# Designing a minibinder against a carboxymuconolactone decarboxylase family protein

The target is a bacterial carboxymuconolactone decarboxylase family protein.

Target sequence: MIPKRYQRMHDRYPEFMQAYEAMGHAARRAGPLSDREVALVKLAISLGAGLEGAAHSHCRKAREAGCTADDLRHVAMLSAPTIGFPTMMRGLSWVEDVVNKTEGDAD

Starting binder sequence: SLQEELTRALDHLNPELDLMDLELRMLSAMIEEEEARGGPAAAAGTRAYRRAVREERRALKRKIHALEDELYAEIRRQRRARRSGGSSQ

Predicted structure:
Amino acid sequence: MIPKRYQRMHDRYPEFMQAYEAMGHAARRAGPLSDREVALVKLAISLGAGLEGAAHSHCRKAREAGCTADDLRHVAMLSAPTIGFPTMMRGLSWVEDVVNKTEGDAD
Amino acid sequence: SLQEELTRALDHLNPELDLMDLELRMLSAMIEEEEARGGPAAAAGTRAYRRAVREERRALKRKIHALEDELYAEIRRQRRARRSGGSSQ
Repeated sequence: MIPKRYQRMHDRYPEFMQAYEAMGHAARRAGPLSDREVALVKLAISLGAGLEGAAHSHCRKAREAGCTADDLRHVAMLSAPTIGFPTMMRGLSWVEDVVNKTEGDAD
Repeated sequence: SLQEELTRALDHLNPELDLMDLELRMLSAMIEEEEARGGPAAAAGTRAYRRAVREERRALKRKIHALEDELYAEIRRQRRARRSGGSSQ
């Protein structure tokens, strides 16, 4: 029932998925960006690509890396000139999904 | 640790959500084409499958939210332990 599509790729093509995950680790380490900067960039890419699951994951990782709730809201709002206001509002709602769970703890 | 287990679970479930969203967009395009060719009845099976994927998506979101709540509760517990007694680094 639940999460069979992603897990099926790991089961059927483990070498490909290992390489895909290794590429992600290599990309993270390829340059000088801090953990904070990496998290914000990955959030922005997820919002631009319209990937709700990825956006949620990157919001969590950004909060763990020290980004504030307002940092993440700002990333979403910066997207509007590039991807349009309705798409920005969608991305902002995904940011709010995460920050509303954590805002009382750290900000 | 419990935090690591919850994070790994969420890291597997969030990509599944994105794959379901892609599939829903594809099913909606298929329905539009099938109905244009043969009217509403031509897409009945595809509509039934899209409905099933939508329900699966709702269930997945509920599970993700429950795991998030557990994760943030565990993070708060770890923060309290560090403040009170200098837990491990």

All structures and binding effects described here are computed, not measured.

## Around target Arg5 and Lys101

Variant 1 makes the binder substitutions Glu16Gln and Glu23Ile in helix 1 and Glu56Ala in helix 2. All three glutamates form salt bridges with target Arg5, and Glu16 also hydrogen-bonds to the nearby target backbone. The combination is predicted to be severely damaging, so the starting design remains the parent. No reliable pose emerges, plausibly because the arginine loses its acidic partners.

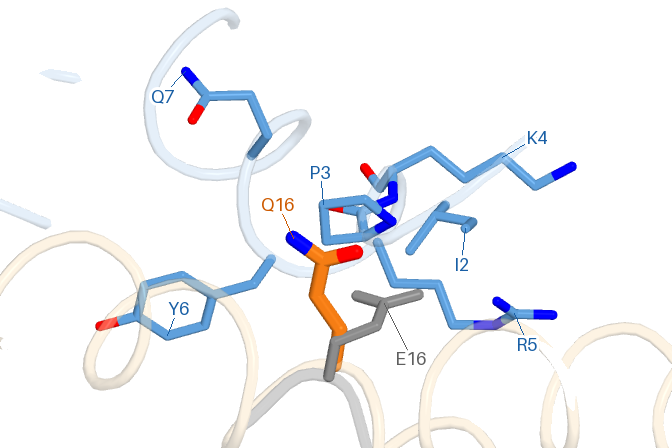
Glu16Gln overlaid on the parent's pose near target Arg5 and Tyr6, with the old side chain gray, the new one orange and target residues blue. Here and below, any dashes link polar atoms that lie close in one sampled model; the discussion ignores those that don't recur across predictions.

Variant 2 pairs Gln3Arg with His65Asn. Gln3 has no consistent partner, and His65 grazes target Lys101. The calculation favors the pair, which becomes the parent. Arg3 brushes target Glu64, Asn65 stays marginal, and binder Leu71 now rests on target Arg60. Charge attraction at Arg3 may help, but these faint contacts explain little.

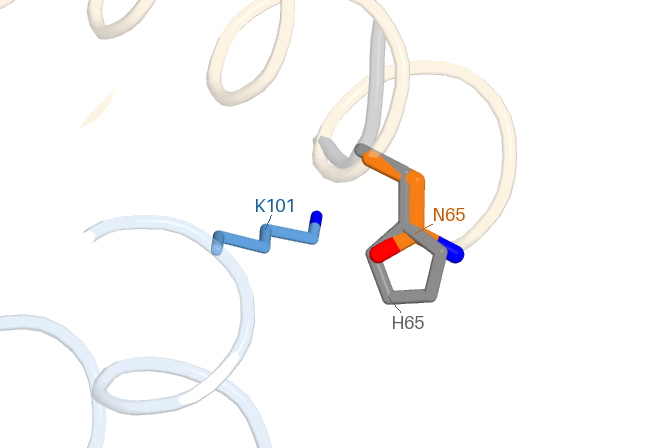
His65Asn beside target Lys101.

Variant 3 combines Leu19Asn and Glu68Ala. Leu19 lies against target Arg5, while Glu68 forms a salt bridge with target Lys101. The result is strongly disfavored. Both replacements still touch those partners, but the bridge is gone, as is binder Met20's contact with target Arg5. Placing a polar amide in leucine's packing site may be costly.

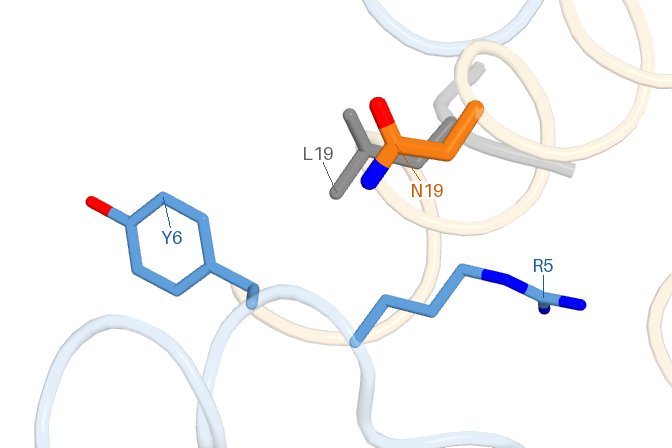
Leu19Asn beside target Arg5 and Tyr6.

Variant 4 introduces Thr7Glu and Met20Ile. Thr7 skims target Glu64, and Met20 leans on target Arg5. The pair is predicted to be beneficial and is carried forward. Ile20 covers both Pro3 and Arg5 of the target, while binder Glu16 loses its salt bridge but gains a hydrogen bond to the backbone of target Gln7. Better packing may outweigh the like charges of Glu7 and target Glu64.

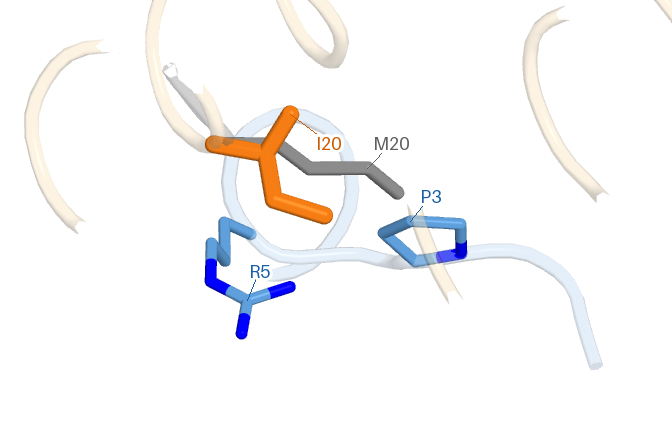
Met20Ile beside target Pro3 and Arg5.

Variant 5 carries Ile20Leu, Lys63Ile and Glu68Ser. The old residues meet, respectively, target Pro3 and Arg5, target Ile2, and target Lys101. The set is predicted to be neutral, and the parent stays. All those contacts persist, though without the salt bridge at position 68. That bridge seems dispensable, making Leu19Asn the likelier problem in variant 3.

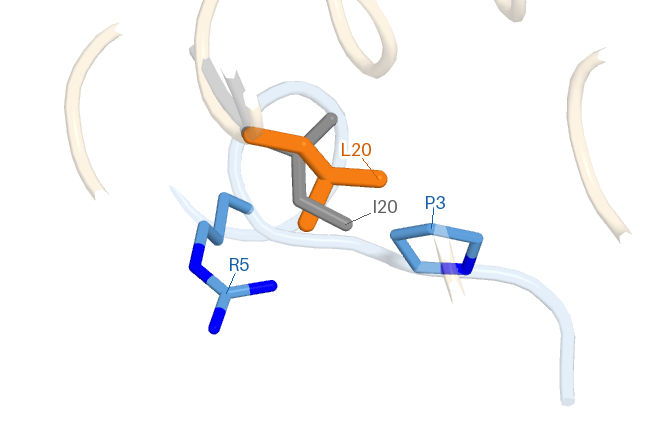
Ile20Leu beside target Pro3 and Arg5.

## The target's central helix and N-terminal segment

Variant 6 brings together Glu7Lys, Glu56Tyr and Tyr72Trp. Glu7 sits near target Glu64, Glu56 pairs with target Arg5, and Tyr72 lies across target Arg60, Lys101 and Thr102. The calculation disfavors the set. Lys7 makes only glancing contacts, Tyr56 settles on target Met1 and Pro3, and Trp72 exchanges target Arg60 for target Arg63. The cost may lie in lost salt bridges, at position 56 and between binder Asp11 and target Lys61.

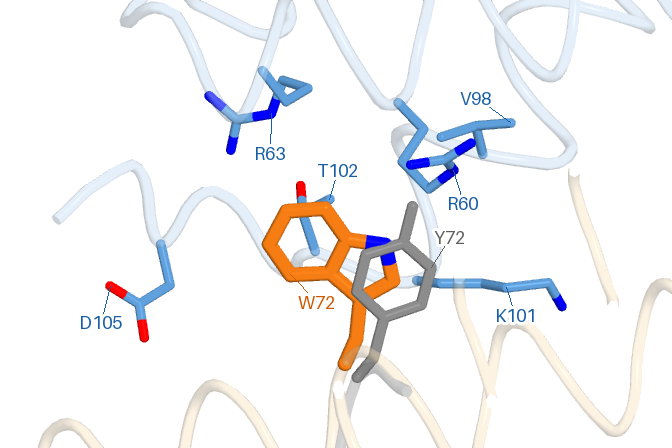
Tyr72Trp among target Arg60, Arg63, Lys101 and Thr102.

Variant 7 makes Glu16Asn and Asp18Ala. Both old residues hydrogen-bond to target backbone, Glu16 at Arg5 through Gln7 and Asp18 at Glu52 through Ala54. The pair is predicted to be deleterious. Asn16 keeps most of its hydrogen bonds, whereas Ala18 merely brushes target Leu51. Carboxylates suit the exposed backbone amides at the start of a helix, so losing Asp18's cap on the target's central helix is a likely cause.

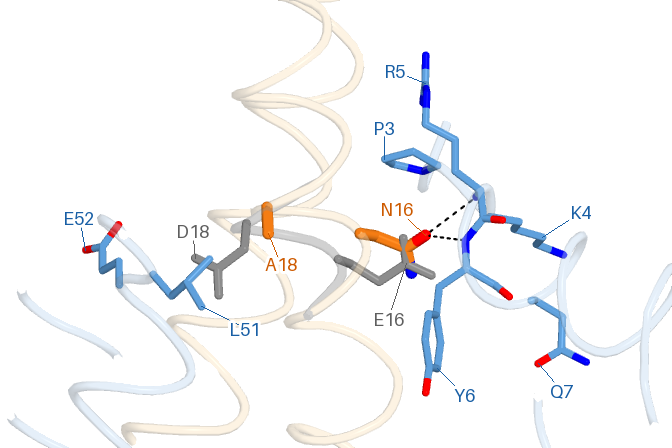
Glu16Asn and Asp18Ala with target Arg5, Tyr6, Leu51 and Glu52.

Variant 8 couples His12Gln with Tyr72Trp. His12 rests on target Tyr6, and Tyr72 on target Arg60, Lys101 and Thr102. The changes are predicted to be tolerated, without displacing the parent. Gln12 makes only light contact, while Trp72 leaves target Lys101 and spreads onto target Arg63 and Glu64. Gains and losses may cancel.

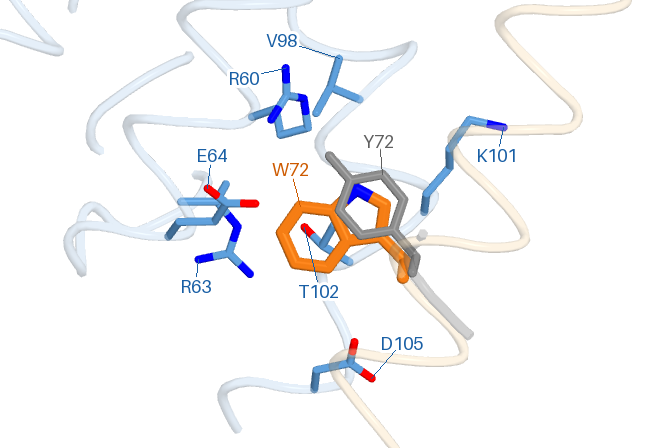
Tyr72Trp among target Arg60, Arg63, Glu64 and Thr102.

Variant 9 introduces Leu13Ala, Val53Ile and Lys63Arg. Leu13 grazes target Ile2, Val53 grazes target Arg5, and Lys63 lies against target Ile2. The set is predicted to be advantageous and becomes the parent. The new residues only skim target Pro3, Arg5 and Met1, respectively. The benefit may be indirect, since binder Glu16 recovers its salt bridge with target Arg5 and binder Asn14 meets target Ser57.

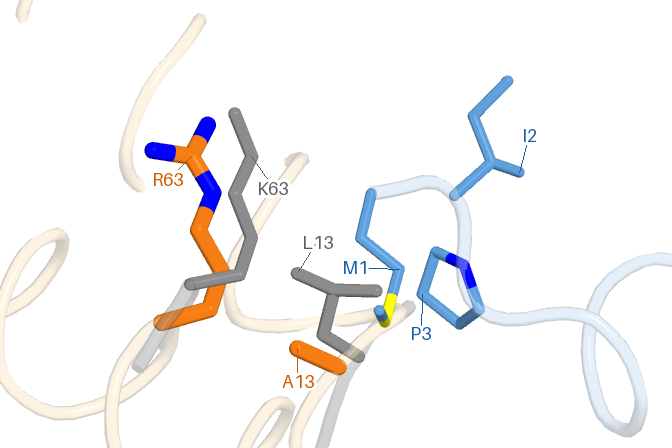
Lys63Arg and Leu13Ala near target Met1, Ile2 and Pro3.

## Target Glu64, the C-terminal region and Tyr6

Variant 10 pairs Glu7Gln with Ile75Arg. Glu7 faces the like charge of target Glu64, and Ile75 just reaches target Asp105. The calculation strongly disfavors the pair. Binder Gln7 hydrogen-bonds to target Glu64, but Arg75 finds no lasting partner. Binder Asn65 and Glu68 lose hydrogen bonds to target Lys101 and His56, respectively. Those losses may contribute, as the substituted sites offer no clear explanation.

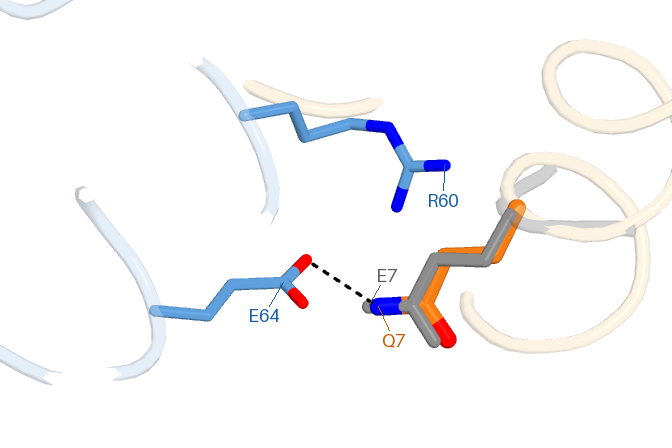
Glu7Gln near target Arg60 and Glu64.

Variant 11 carries Glu16Gln, Ile20Asp and Tyr72Ala. Glu16 and Ile20 both engage target Arg5, while Tyr72 covers target Lys101 and Thr102. The set is predicted to be highly deleterious. Gln16 keeps the backbone hydrogen bonds without the salt bridge, Asp20 disengages, and Ala72 retains only target Lys101. Lost charge pairing and reduced packing could both contribute.

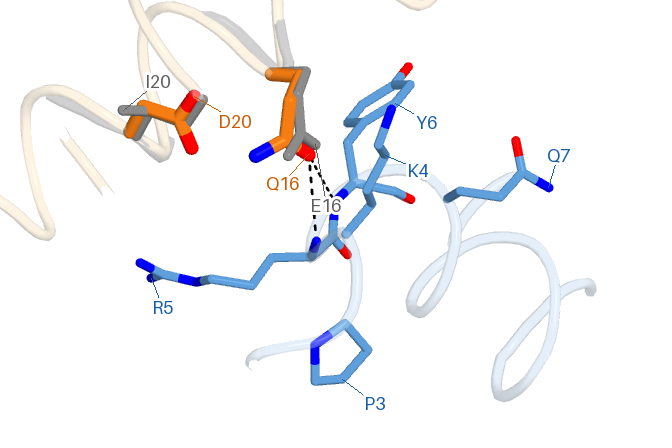
Glu16Gln and Ile20Asp near target Lys4, Arg5 and Tyr6.

Variant 12 combines Leu19Val, Tyr72Asn and Arg79Asn. Leu19 sits on target Arg5 and Tyr6, Tyr72 on target Lys101 and Thr102, and Arg79 forms a salt bridge with target Asp105. The result is heavily disfavored. Val19 no longer reaches target Tyr6, Asn72 hardly meets its neighbors, and Asn79 loses contact. Each replacement appears too short for its site, though their effects cannot be separated.

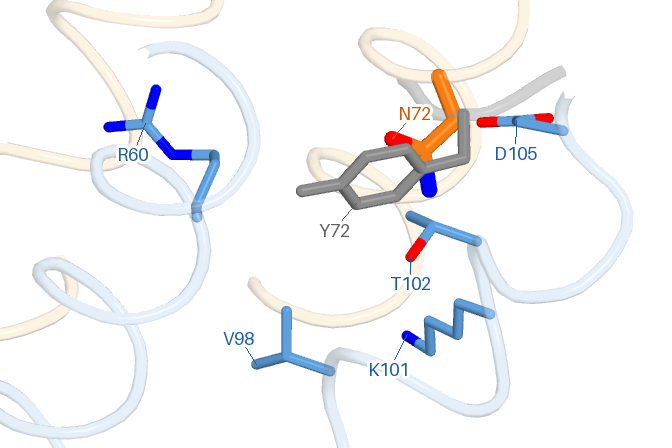
Tyr72Asn beside target Lys101 and Thr102.

Variant 13 makes Leu19Gly and Glu56Arg. Leu19 nestles against target Arg5 and Tyr6, and Glu56 pairs with the same arginine. The changes are predicted to be very damaging. Neither replacement holds a contact, the binder shifts, and its His12 and Pro15 leave target Tyr6. Removing a hydrophobic side chain while setting one positive charge near another probably unsettles the whole patch.

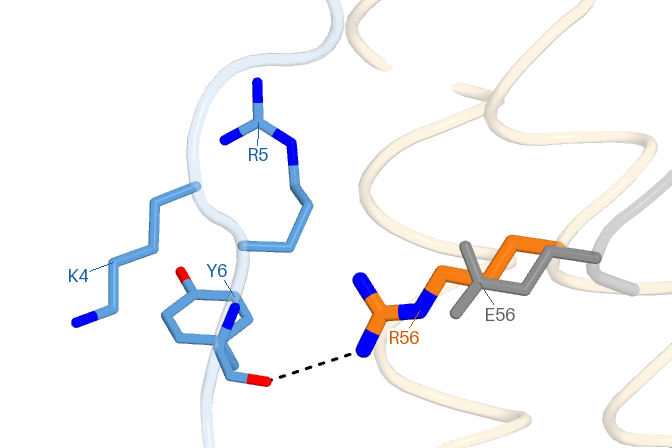
Glu56Arg near target Lys4, Arg5 and Tyr6.

Variant 14 applies His12Gln and Tyr72Trp to the current parent. Here His12 touches target Tyr6 and hydrogen-bonds to target Gln7, while Tyr72 meets target Lys101 and Thr102. The calculation disfavors the pair. Gln12 loses the hydrogen bond, and Trp72 rests only on target Arg63. The same substitutions are neutral in variant 8, perhaps because there His12 has no such bond to lose and tryptophan finds broader contact.

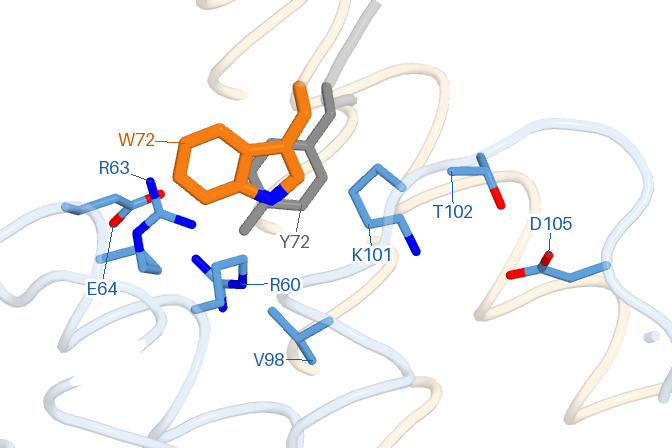
Tyr72Trp among target Arg63, Lys101 and Thr102.

## Target Asp105 and the start of the central helix

Variant 15 pairs Arg76Gln with Arg79Lys. Arg76 hydrogen-bonds to the backbone of target Lys101 and touches target Asp105, whose backbone and side chain both engage Arg79. The pair is predicted to be deleterious. Neither new residue keeps a stable contact. Since lysine preserves the charge, arginine's reach and hydrogen-bonding capacity may matter here.

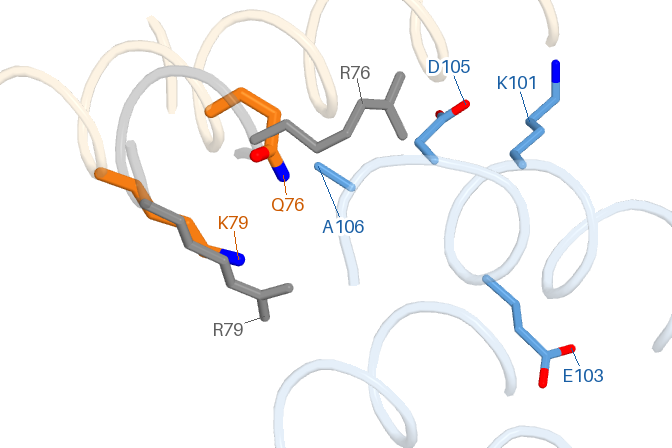
Arg76Gln and Arg79Lys near target Lys101 and Asp105.

Variant 16 introduces Asp18Val and Glu56Asp. Asp18 caps the target backbone at Glu52 through Ala54, and Glu56 pairs with target Arg5. The calculation strongly disfavors the changes. Val18 fits against the same site without hydrogen-bonding, and Asp56 turns to target Met1 and Pro3. Target Arg5 loses its bridges to binder positions 16 and 56. Packing apparently cannot replace these polar interactions.

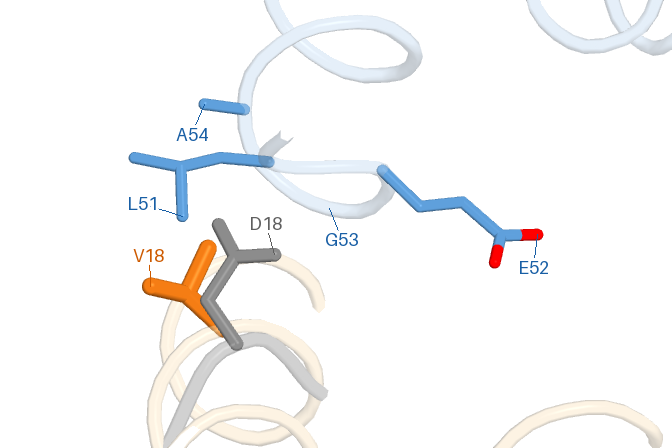
Asp18Val beside target Leu51, Glu52, Gly53 and Ala54.

Variant 17 combines Asp18Asn and Arg76Pro. Asp18 supplies the helix cap, and Arg76 contacts target Lys101 and Asp105. The pair is predicted to be severely damaging. The binder cannot be placed with confidence, so no contacts explain the result. A neutral amide may cap less well, and proline may disrupt binder helix 2.

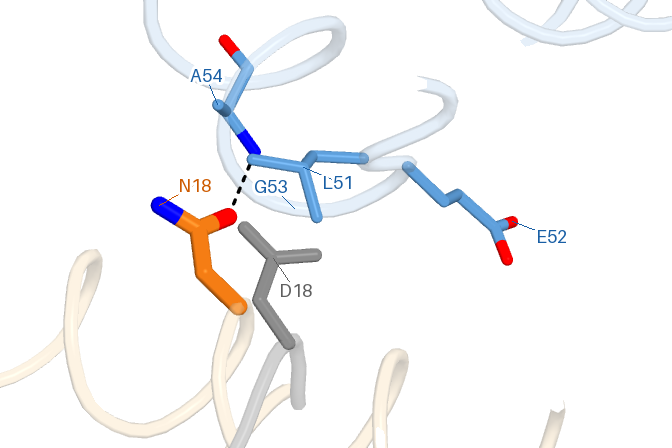
Asp18Asn with target Leu51, Glu52, Gly53 and Ala54.

## The whole interface

The best design is variant 9, which the calculation strongly favors over the start and models with a confident interface. It carries Gln3Arg, Thr7Glu, Leu13Ala, Met20Ile, Val53Ile, Lys63Arg and His65Asn.

Final binder sequence: SLREELERALDHANPELDLIDLELRMLSAMIEEEEARGGPAAAAGTRAYRRAIREERRALKRRINALEDELYAEIRRQRRARRSGGSSQ

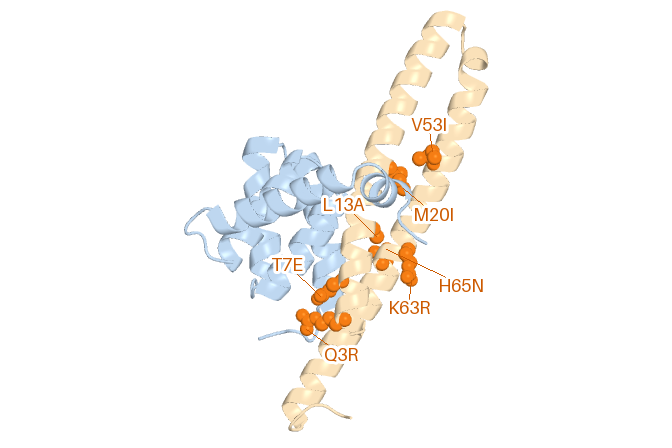
The final complex, with the target pale blue, the binder pale orange and side chains that differ from the start as orange spheres.

Because every variant changes several residues, preferences at single positions are inferences. The predictions favor acidic side chains where target helices begin: binder Asp18 against the backbone of target Glu52 through Ala54, and binder Glu16 against that of target Arg5 and Tyr6. They also favor surrounding target Arg5 with binder glutamates at 16, 23 and 56, supported by leucine at 19 and isoleucine or leucine at 20. Nearby, binder His12 suits target Tyr6 and Gln7.

Toward the target's C terminus, the predictions favor an aromatic residue at binder position 72, with tyrosine more dependable than tryptophan, and arginines at 76 and 79 to reach target Lys101 and Asp105. Binder Glu68 appears more replaceable.

The changes to avoid, according to these predictions, are neutralizing the capping acids, removing or shortening the glutamates around target Arg5, shrinking binder Leu19 or Tyr72, and replacing the arginines at 76 and 79. The favored variants leave these residues intact and adjust positions around them.